# Designing a minibinder against a diamine N-acetyltransferase

The target is the diamine N-acetyltransferase of an unclassified Exiguobacterium.

Target sequence: MDLLHLKRIVEGERIILRSFSIPGDQKAIKHLLTDSEVLHYTCTDSVDEWNKVFAWYKRNETCSTRLDYAIIDAQTNQLIGELVFNELDEQRASMNVRIAIAHSGRGSGLGQEALDLGIATLFTHSPIQELTLTVYRFNKRALHVYEKLGFVMTDQDDDEIFMRLRRC

Starting binder sequence: SEEEIERLLREAEEELEKPEFEDRVQELFRLLFQLAGIARIPTRFRRNYYREIDRLLRQGKVDEAKEAAKRFYEELKELIKRLRNS

A model of the two together, with the target as the first chain:
């Protein structure tokens, strides 16, 4: 399965999804990955060796089995987050989705719009039939957003809730 | 099939031994996910390791990501042995 044709600009009402571009996005990536809320909700302690981080983003520009979207605020042209489809399971036609929004992009529904736009794009233009995600139990805001998008809980443990969205 | 599982195990081990892990991690994931799917390994094991390795690579911690991938491979191998013996 090859997702390279989805590595393009996708325009929504208030946000734009596009691929990351190295070196142009390096400063914005550093800002995003050191945001205290992003670190908290991704269980990230610190970031080491920034050159290796940027090399990883650069490799992902051409990876055919994952999509890494920068989330751009259409009014300010500011990179405010990332939307990632990964964990491709070709046998199940399934992918995982994760999202991170910097503090500057929170509280206005831009994360929900980015998810809605990215999910619709993936289902429309690929054979993917299912999306999964995990969310920490304490993250009530994200859980509410996922439920509004049609995700349903499939499992849980002490710390996390597992959810699934099937293509209609 | 037993023959497909043995092939995937061998190929994954070969990818892990190559010196350029970060250039090969996506091929390693493809192999390990194929193996997990055929062996019907619980999705939780696959997801936890993928998330850990992805996080470490996003942090530039390539050596730690490689060690996590080795742990994933060894635990997957152990789970397959248990399934074969049950």

Every structure and outcome here reflects how a structure prediction model sees the interface, and none is a laboratory measurement.

1. How does the starting binder fare with p.Thr43Asp in helix 3 and p.Gly60Asn in the following loop? This candidate is less likely to bind, by the model, so the start remains the current lead. Position 43 trades a hydrogen bond to target Arg92 for a salt bridge, and Asn60 rests against target Glu49 and Lys52, which glycine only grazes. However, binder Gln59 loses target Thr44 and Asp48, and binder Val62 loses target Lys52. A side chain at position 60 may unsettle its neighbours.

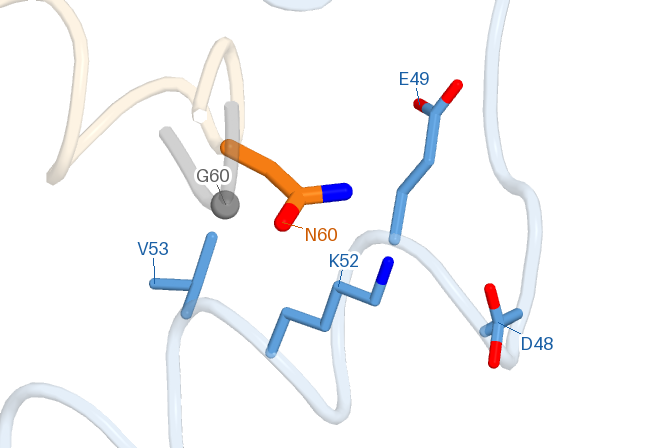
Close-up of p.Gly60Asn, with the old residue in gray, the new side chain in orange and target Asp48, Glu49, Lys52 and Val53 in blue. Dashes in these pictures mark polar contacts in a single prediction; the text counts only contacts that most of the models share.

2. What follows from p.Glu22Ser in helix 2 and p.Val62Ile in helix 4? The calculation strongly disfavors the pair. Ile62 keeps valine's contact with target Lys52, but the short Ser22 no longer lies against target Arg59. Binder Val25, Gln26 and Phe33 also part from target Trp56, Cys63 and Glu87, respectively, which suggests that helix 2 loosens along much of its length.

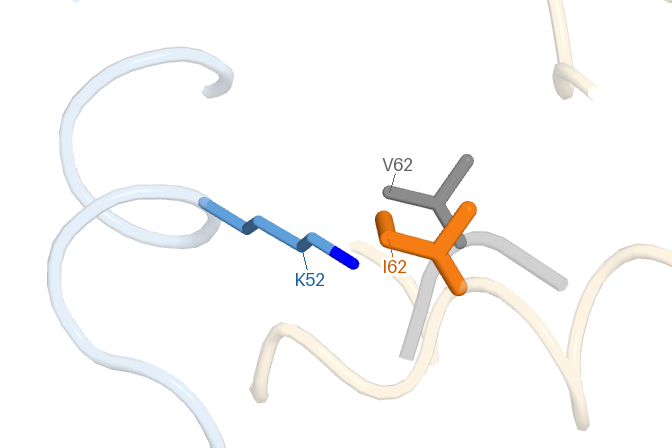
Close-up of p.Val62Ile beside target Lys52.

3. What is the effect of p.Tyr50Arg and p.Arg51His, neighbours in helix 3? Binding becomes far less likely, by the model. In the current lead, Tyr50 hydrogen-bonds to target Arg66 and lies against target Asn86 and Glu87, while Arg51 touches target Thr134 and forms a salt bridge with target Glu160. The candidate cannot be placed reliably, so its contacts are unknown. Plausibly, the ring of Tyr50 is missed, and a shorter, mostly neutral histidine pairs poorly with a glutamate.

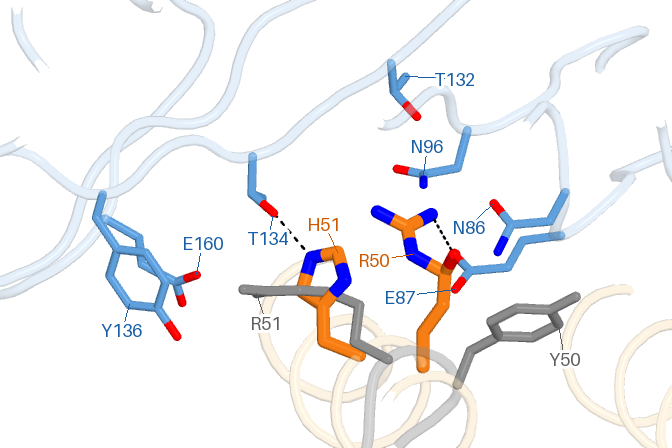
Close-up of p.Tyr50Arg and p.Arg51His with target Asn86, Glu87, Thr134 and Glu160.

4. How do p.Tyr50Asn in helix 3 and p.Gly60Arg in the loop compare with the current lead? They are heavily disfavored by the calculation, which finds no dependable binding position. Asparagine can form hydrogen bonds but lacks tyrosine's reach toward target Arg66 and its flat surface for target Asn86 and Glu87. Arginine adds bulk where glycine just skirts target Asp48, Glu49, Lys52 and Val53. Either replacement could be responsible.

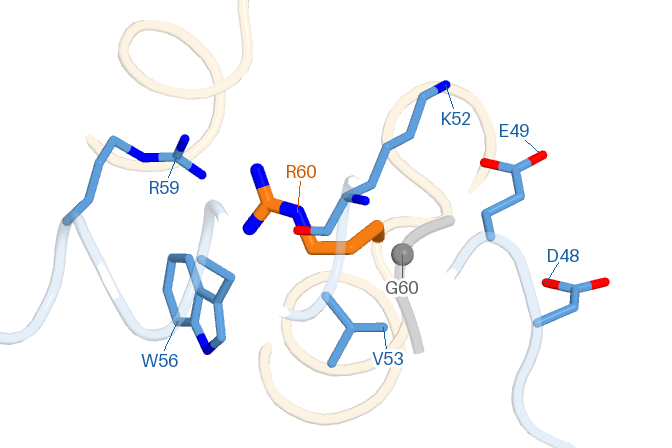
Close-up of p.Gly60Arg with target Asp48, Glu49, Lys52, Val53, Trp56 and Arg59.

5. What happens with p.Leu57Val and p.Arg58Trp near the end of helix 3? By the model, the candidate is much less likely to bind, and its placement is uncertain. In the current lead, Leu57 sits against target Trp56, while Arg58 makes a salt bridge with target Glu82 and lies along target Arg98. Valine may fall short of its partner and is a poorer helix former, while tryptophan swaps a flexible, charged chain for a rigid ring that may not fit.

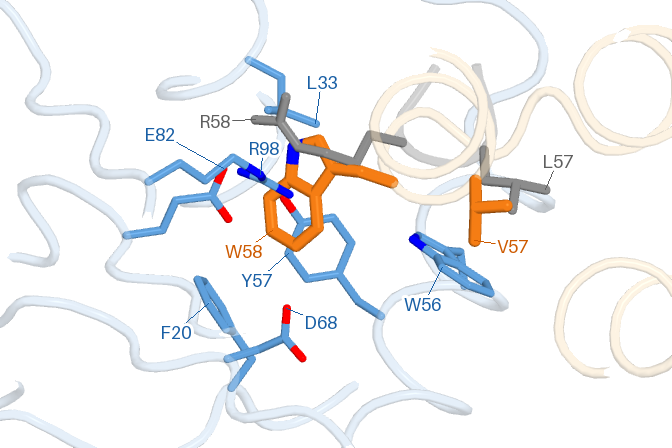
Close-up of p.Leu57Val and p.Arg58Trp, laid onto the earlier design's pose, with target Trp56, Glu82 and Arg98.

6. Where do p.Phe33Tyr in helix 2 and p.Gly60Leu in the loop leave the design? The calculation strongly disfavors it and settles on no clear arrangement. One replacement adds a hydroxyl to the ring that meets target Glu87, and the other puts a hydrophobic side chain near target Asp48, Glu49 and Lys52. Asparagine, arginine and leucine at position 60 all appear in losing candidates, suggesting that the loop needs glycine's small size or backbone freedom, though none is tested alone.

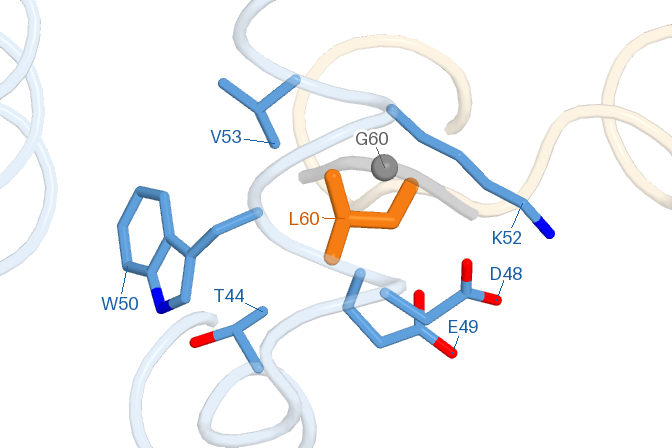
Close-up of p.Gly60Leu with target Thr44, Asp48, Glu49, Trp50, Lys52 and Val53.

7. What comes of p.Gln34Thr in helix 2 and p.Asp54Glu in helix 3? The candidate is more likely to bind, by the model, and becomes the current lead. Position 34 only brushes target Gln91 before and after. Glu54 keeps aspartate's salt bridges with target Arg66 and Arg98, and adds contact with target Trp56 and a hydrogen bond to target Asn86. Binder Tyr50 gains a hydrogen bond to the backbone of target Glu87, and binder Arg58 meets target Trp56 as binder Val25 leaves it. The same charge on a longer chain is a plausible explanation, although the replacements are not separated.

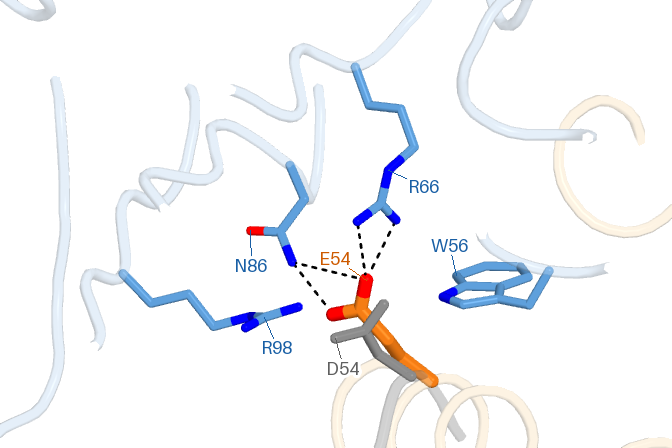
Close-up of p.Asp54Glu with target Trp56, Arg66, Asn86 and Arg98.

8. How does the current lead respond to p.Asp23Ile in helix 2 and p.Arg51Lys in helix 3? The result is disfavored by the calculation. Ile23 touches target Arg59 but cannot make aspartate's salt bridge. Lys51 preserves the salt bridge with target Glu160 and adds a hydrogen bond to target Thr134, while binder Arg30 pairs with target Glu90. With gains alongside the loss, the contacts do not clearly explain the decline.

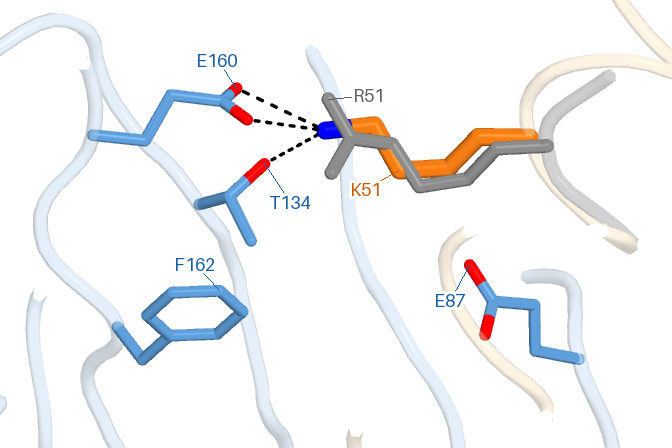
Close-up of p.Arg51Lys with target Glu87, Thr134, Glu160 and Phe162.

9. What do p.Tyr50His and p.Glu54His, a turn apart on helix 3, do to the design? They make binding far less likely, by the model, and leave no trustworthy complex. Histidine is aromatic but probably too short to reproduce Tyr50's hydrogen bonds to target Arg66 and the backbone of target Glu87. At position 54, it removes the negative charge that pairs with target Arg66 and Arg98.

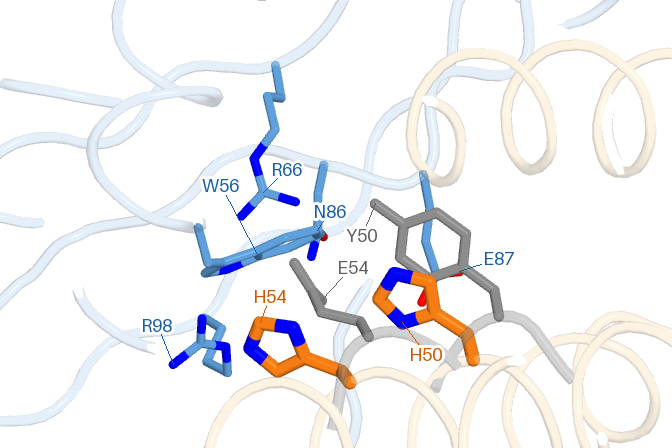
Close-up of p.Tyr50His and p.Glu54His with target Trp56, Arg66, Asn86, Glu87 and Arg98.

10. How does a candidate with p.Glu22Arg in helix 2 and p.Leu57Phe in helix 3 fare? The calculation disfavors it by a wide margin. Arg22 gives up glutamate's contact with target Arg59 and merely grazes target Lys52, and binder Asp23 loses its salt bridge to that same arginine. Replacing an acid with a base beside a positive target residue may push this stretch away. Phe57 still meets target Trp56, which regains binder Val25 but loses binder Arg58, so the larger ring may also contribute.

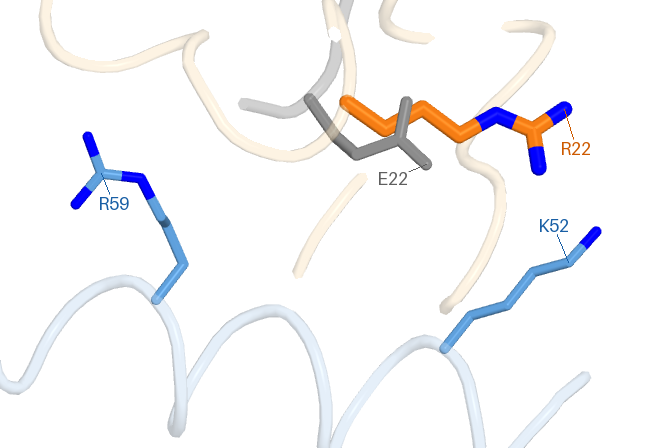
Close-up of p.Glu22Arg with target Lys52 and Arg59.

11. What results from p.Asp23Asn in helix 2 and p.Arg47Asp in helix 3? The calculation favors this candidate, which becomes the current lead. The contacts do not explain why. Asn23 loses the salt bridge with target Arg59 and scarcely reaches it. Position 47 gives up a salt bridge with target Glu87 and a hydrogen bond to target Thr132, leaving aspartate against the like-charged Glu87. Binder Thr43 also loses its hydrogen bond to target Arg92. Judging by charge pairs alone would mislead here.

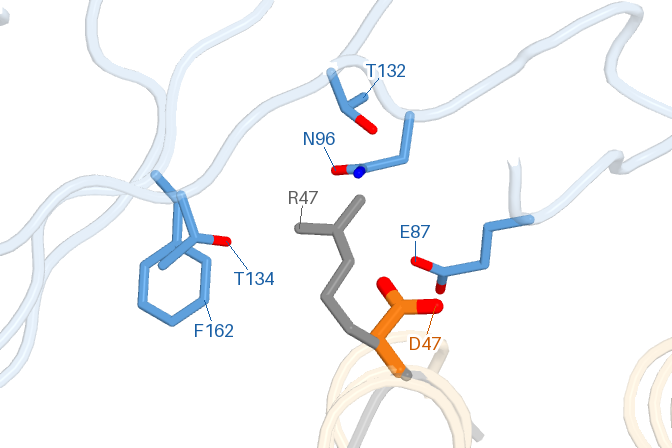
Close-up of p.Arg47Asp with target Glu87, Asn96, Thr132, Thr134 and Phe162.

12. What is the effect of p.Ile38Thr in helix 2 and p.Gln59Asn at the end of helix 3? Binding is more likely, by the model, and both replacements join the current lead. Isoleucine hardly reaches target Gln91, whereas the polar Thr38 hydrogen-bonds to it. Asn59 loses glutamine's contact with target Thr44 but keeps the backbone-to-backbone hydrogen bond with target Asp48, and binder Thr43 now rests against target Arg92. The new polar partnership may help, though neither replacement can be credited alone.

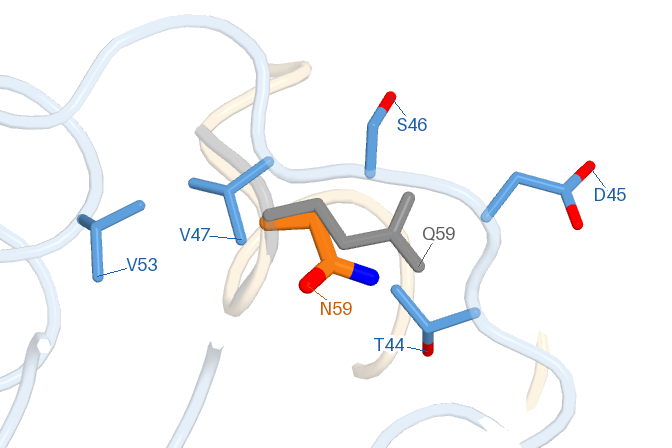
Close-up of p.Gln59Asn with target Thr44, Asp45, Ser46, Val47 and Val53.

13. What happens when helix 3 takes p.Arg46Lys and p.Arg51Glu? The candidate is strongly disfavored by the calculation. Lys46 retains a salt bridge with target Asp89 and adds one with target Glu87. Glu51, however, loses contact with target Thr134 and faces target Glu160 with a like charge where arginine makes a salt bridge. Farther along, binder Asn59 and Lys61 leave target Asp48, while binder Arg55 and Asn59 meet target His40 and Thr42, respectively. Repulsion at position 51 may be shifting the helix.

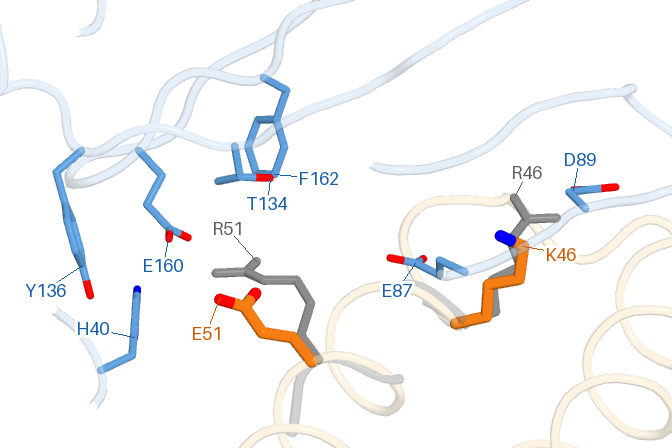
Close-up of p.Arg46Lys and p.Arg51Glu with target His40, Glu87, Asp89, Thr134 and Glu160.

14. How do p.Tyr50His and p.Glu54Ile in helix 3 compare with the current lead? By the model, this candidate is far less likely to bind, and no reliable placement emerges. Isoleucine's side chain can neither pair with target Arg66 and Arg98 nor hydrogen-bond to target Asn86, as glutamate's does. Because candidate 9 also carries His50, losing tyrosine's contacts could account for both results, whatever sits at position 54.

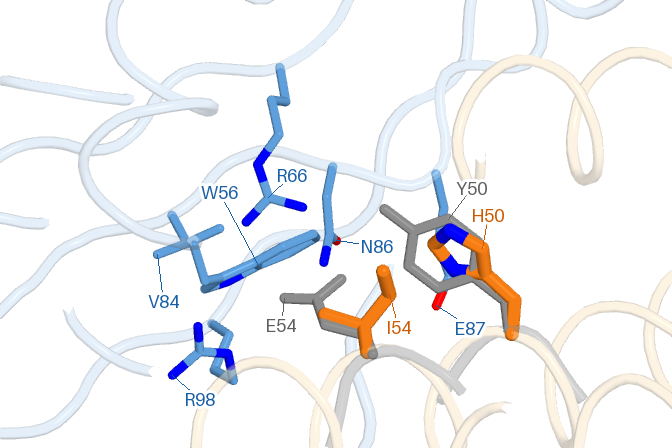
Close-up of p.Tyr50His and p.Glu54Ile with target Trp56, Arg66, Val84, Asn86, Glu87 and Arg98.

15. What follows from p.Glu22Ser and p.Asn23Asp, side by side in helix 2? The calculation heavily disfavors them. Asp23 recovers its salt bridge with target Arg59, but Ser22 loses both the close contact and the backbone hydrogen bond that Glu22 makes there. Binder Gln26, Phe33 and Thr38 lose their partners, even as binder Arg30, Thr34 and Arg44 gain target Glu90, Gln91 and Asp157, respectively. The resemblance to candidate 2 suggests that Glu22 helps seat helix 2, and that an acid next door cannot stand in for it.

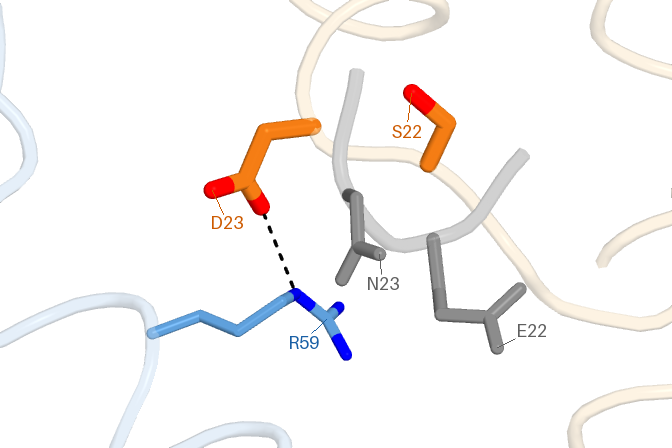
Close-up of p.Glu22Ser and p.Asn23Asp beside target Arg59.

16. Where do p.Leu32Ile in helix 2 and p.Asp47Arg in helix 3 leave the design? It is less likely to bind, by the model. Position 32 has no lasting target contact in either form. Arg47 removes the like-charge pairing with target Glu87 and lies against target Phe162, without recovering its earlier salt bridge. Binder Phe33 gains target Leu88, while binder Thr38 loses its hydrogen bond to target Gln91. Taken with candidate 11, this hints that aspartate suits position 47 better, although Ile32 could act indirectly.

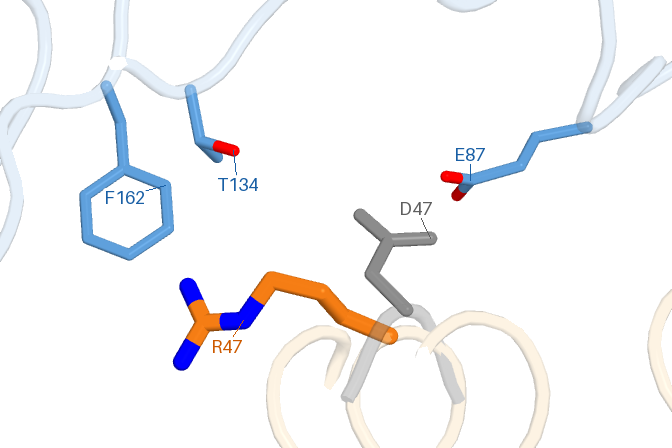
Close-up of p.Asp47Arg with target Glu87, Thr134 and Phe162.

17. What comes of p.Glu22Tyr in helix 2 and p.Arg58Lys in helix 3? The pair is sharply disfavored by the calculation, which cannot position the binder with confidence. Tyrosine, like serine and arginine before it, removes the acid beside target Arg59. Lysine keeps the charge of Arg58 but lacks its flat guanidinium group, which may be what suits target Trp56 and Arg98.

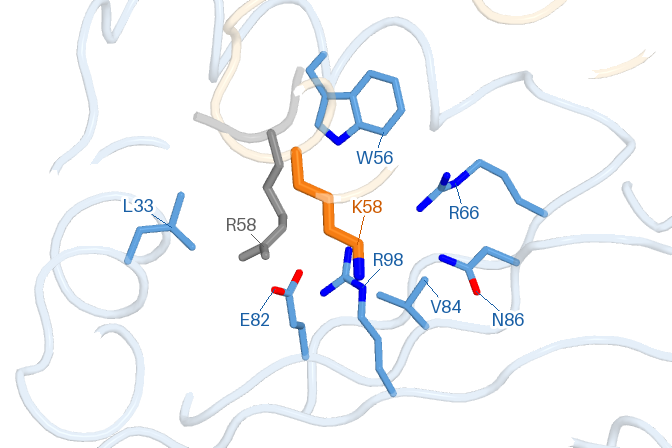
Close-up of p.Arg58Lys, laid onto the earlier design's pose, with target Trp56, Glu82 and Arg98.

18. How does the current lead respond to p.Phe33Leu in helix 2 and p.Arg46Asn in helix 3? Binding becomes much less likely, by the model. Leu33 loses the ring's contact with target Glu87 and only skims target Leu88. Asn46 has no stable partner, whereas arginine lies against target Asp89 and forms a salt bridge with it. Binder Lys61 gains hydrogen bonds to target Ser46, but these apparently do not make up for the shortened side chains.

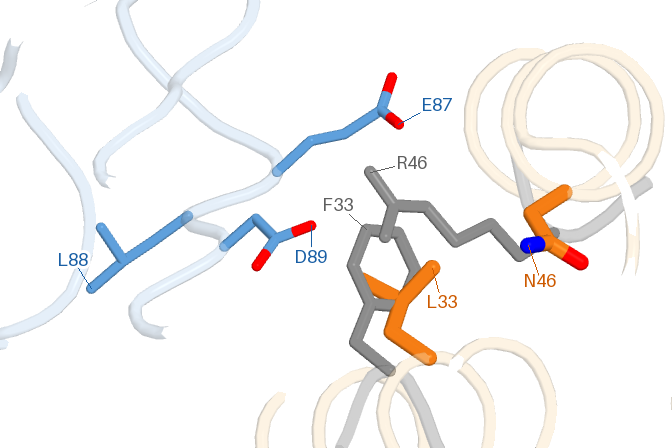
Close-up of p.Phe33Leu and p.Arg46Asn with target Glu87, Leu88 and Asp89.

The best design is candidate 12, which is far more likely to bind than the start, by the model, and has a confidently predicted interface. It carries p.Asp23Asn, p.Gln34Thr, p.Ile38Thr, p.Arg47Asp, p.Asp54Glu and p.Gln59Asn.

Final binder sequence: SEEEIERLLREAEEELEKPEFENRVQELFRLLFTLAGTARIPTRFRDNYYREIERLLRNGKVDEAKEAAKRFYEELKELIKRLRNS

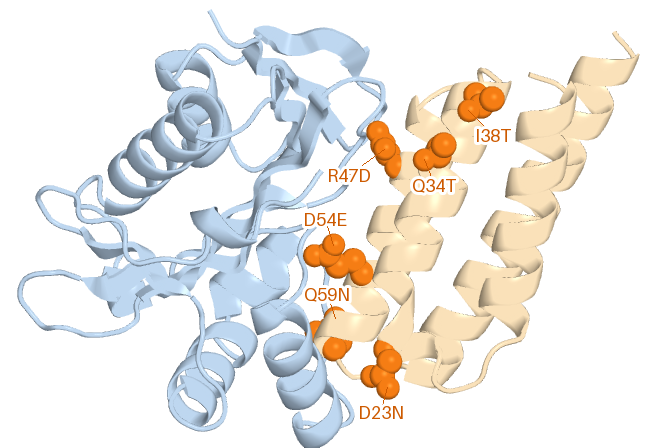
The whole final complex, with the target in pale blue, the binder in pale orange and the side chains that differ from the start as orange spheres.

The predictions favor an interface centred on binder helix 3, although replacements come in pairs throughout, so each single preference is an inference. They favor tyrosine at 50 for target Arg66, Asn86 and Glu87, and glutamate at 54 to bridge target Arg66 and Arg98 while reaching Trp56 and Asn86. Binder Leu57 and Arg58 help cover target Trp56, and arginines at 46 and 51 complement target Asp89 and Glu160. On helix 2, the favored residues are glutamate at 22 for target Arg59, phenylalanine at 33 for target Glu87 and a small polar threonine at 38 for target Gln91. Binder Asn23 and Asp47 are favored together, for reasons the contacts leave open.

The predictions argue against enlarging binder Gly60, replacing Glu22 or Tyr50, neutralizing positions 46 or 54, reversing the charge at 51, or exchanging Arg58 for lysine or tryptophan. They also argue against pursuing a new salt bridge at the cost of established contacts elsewhere.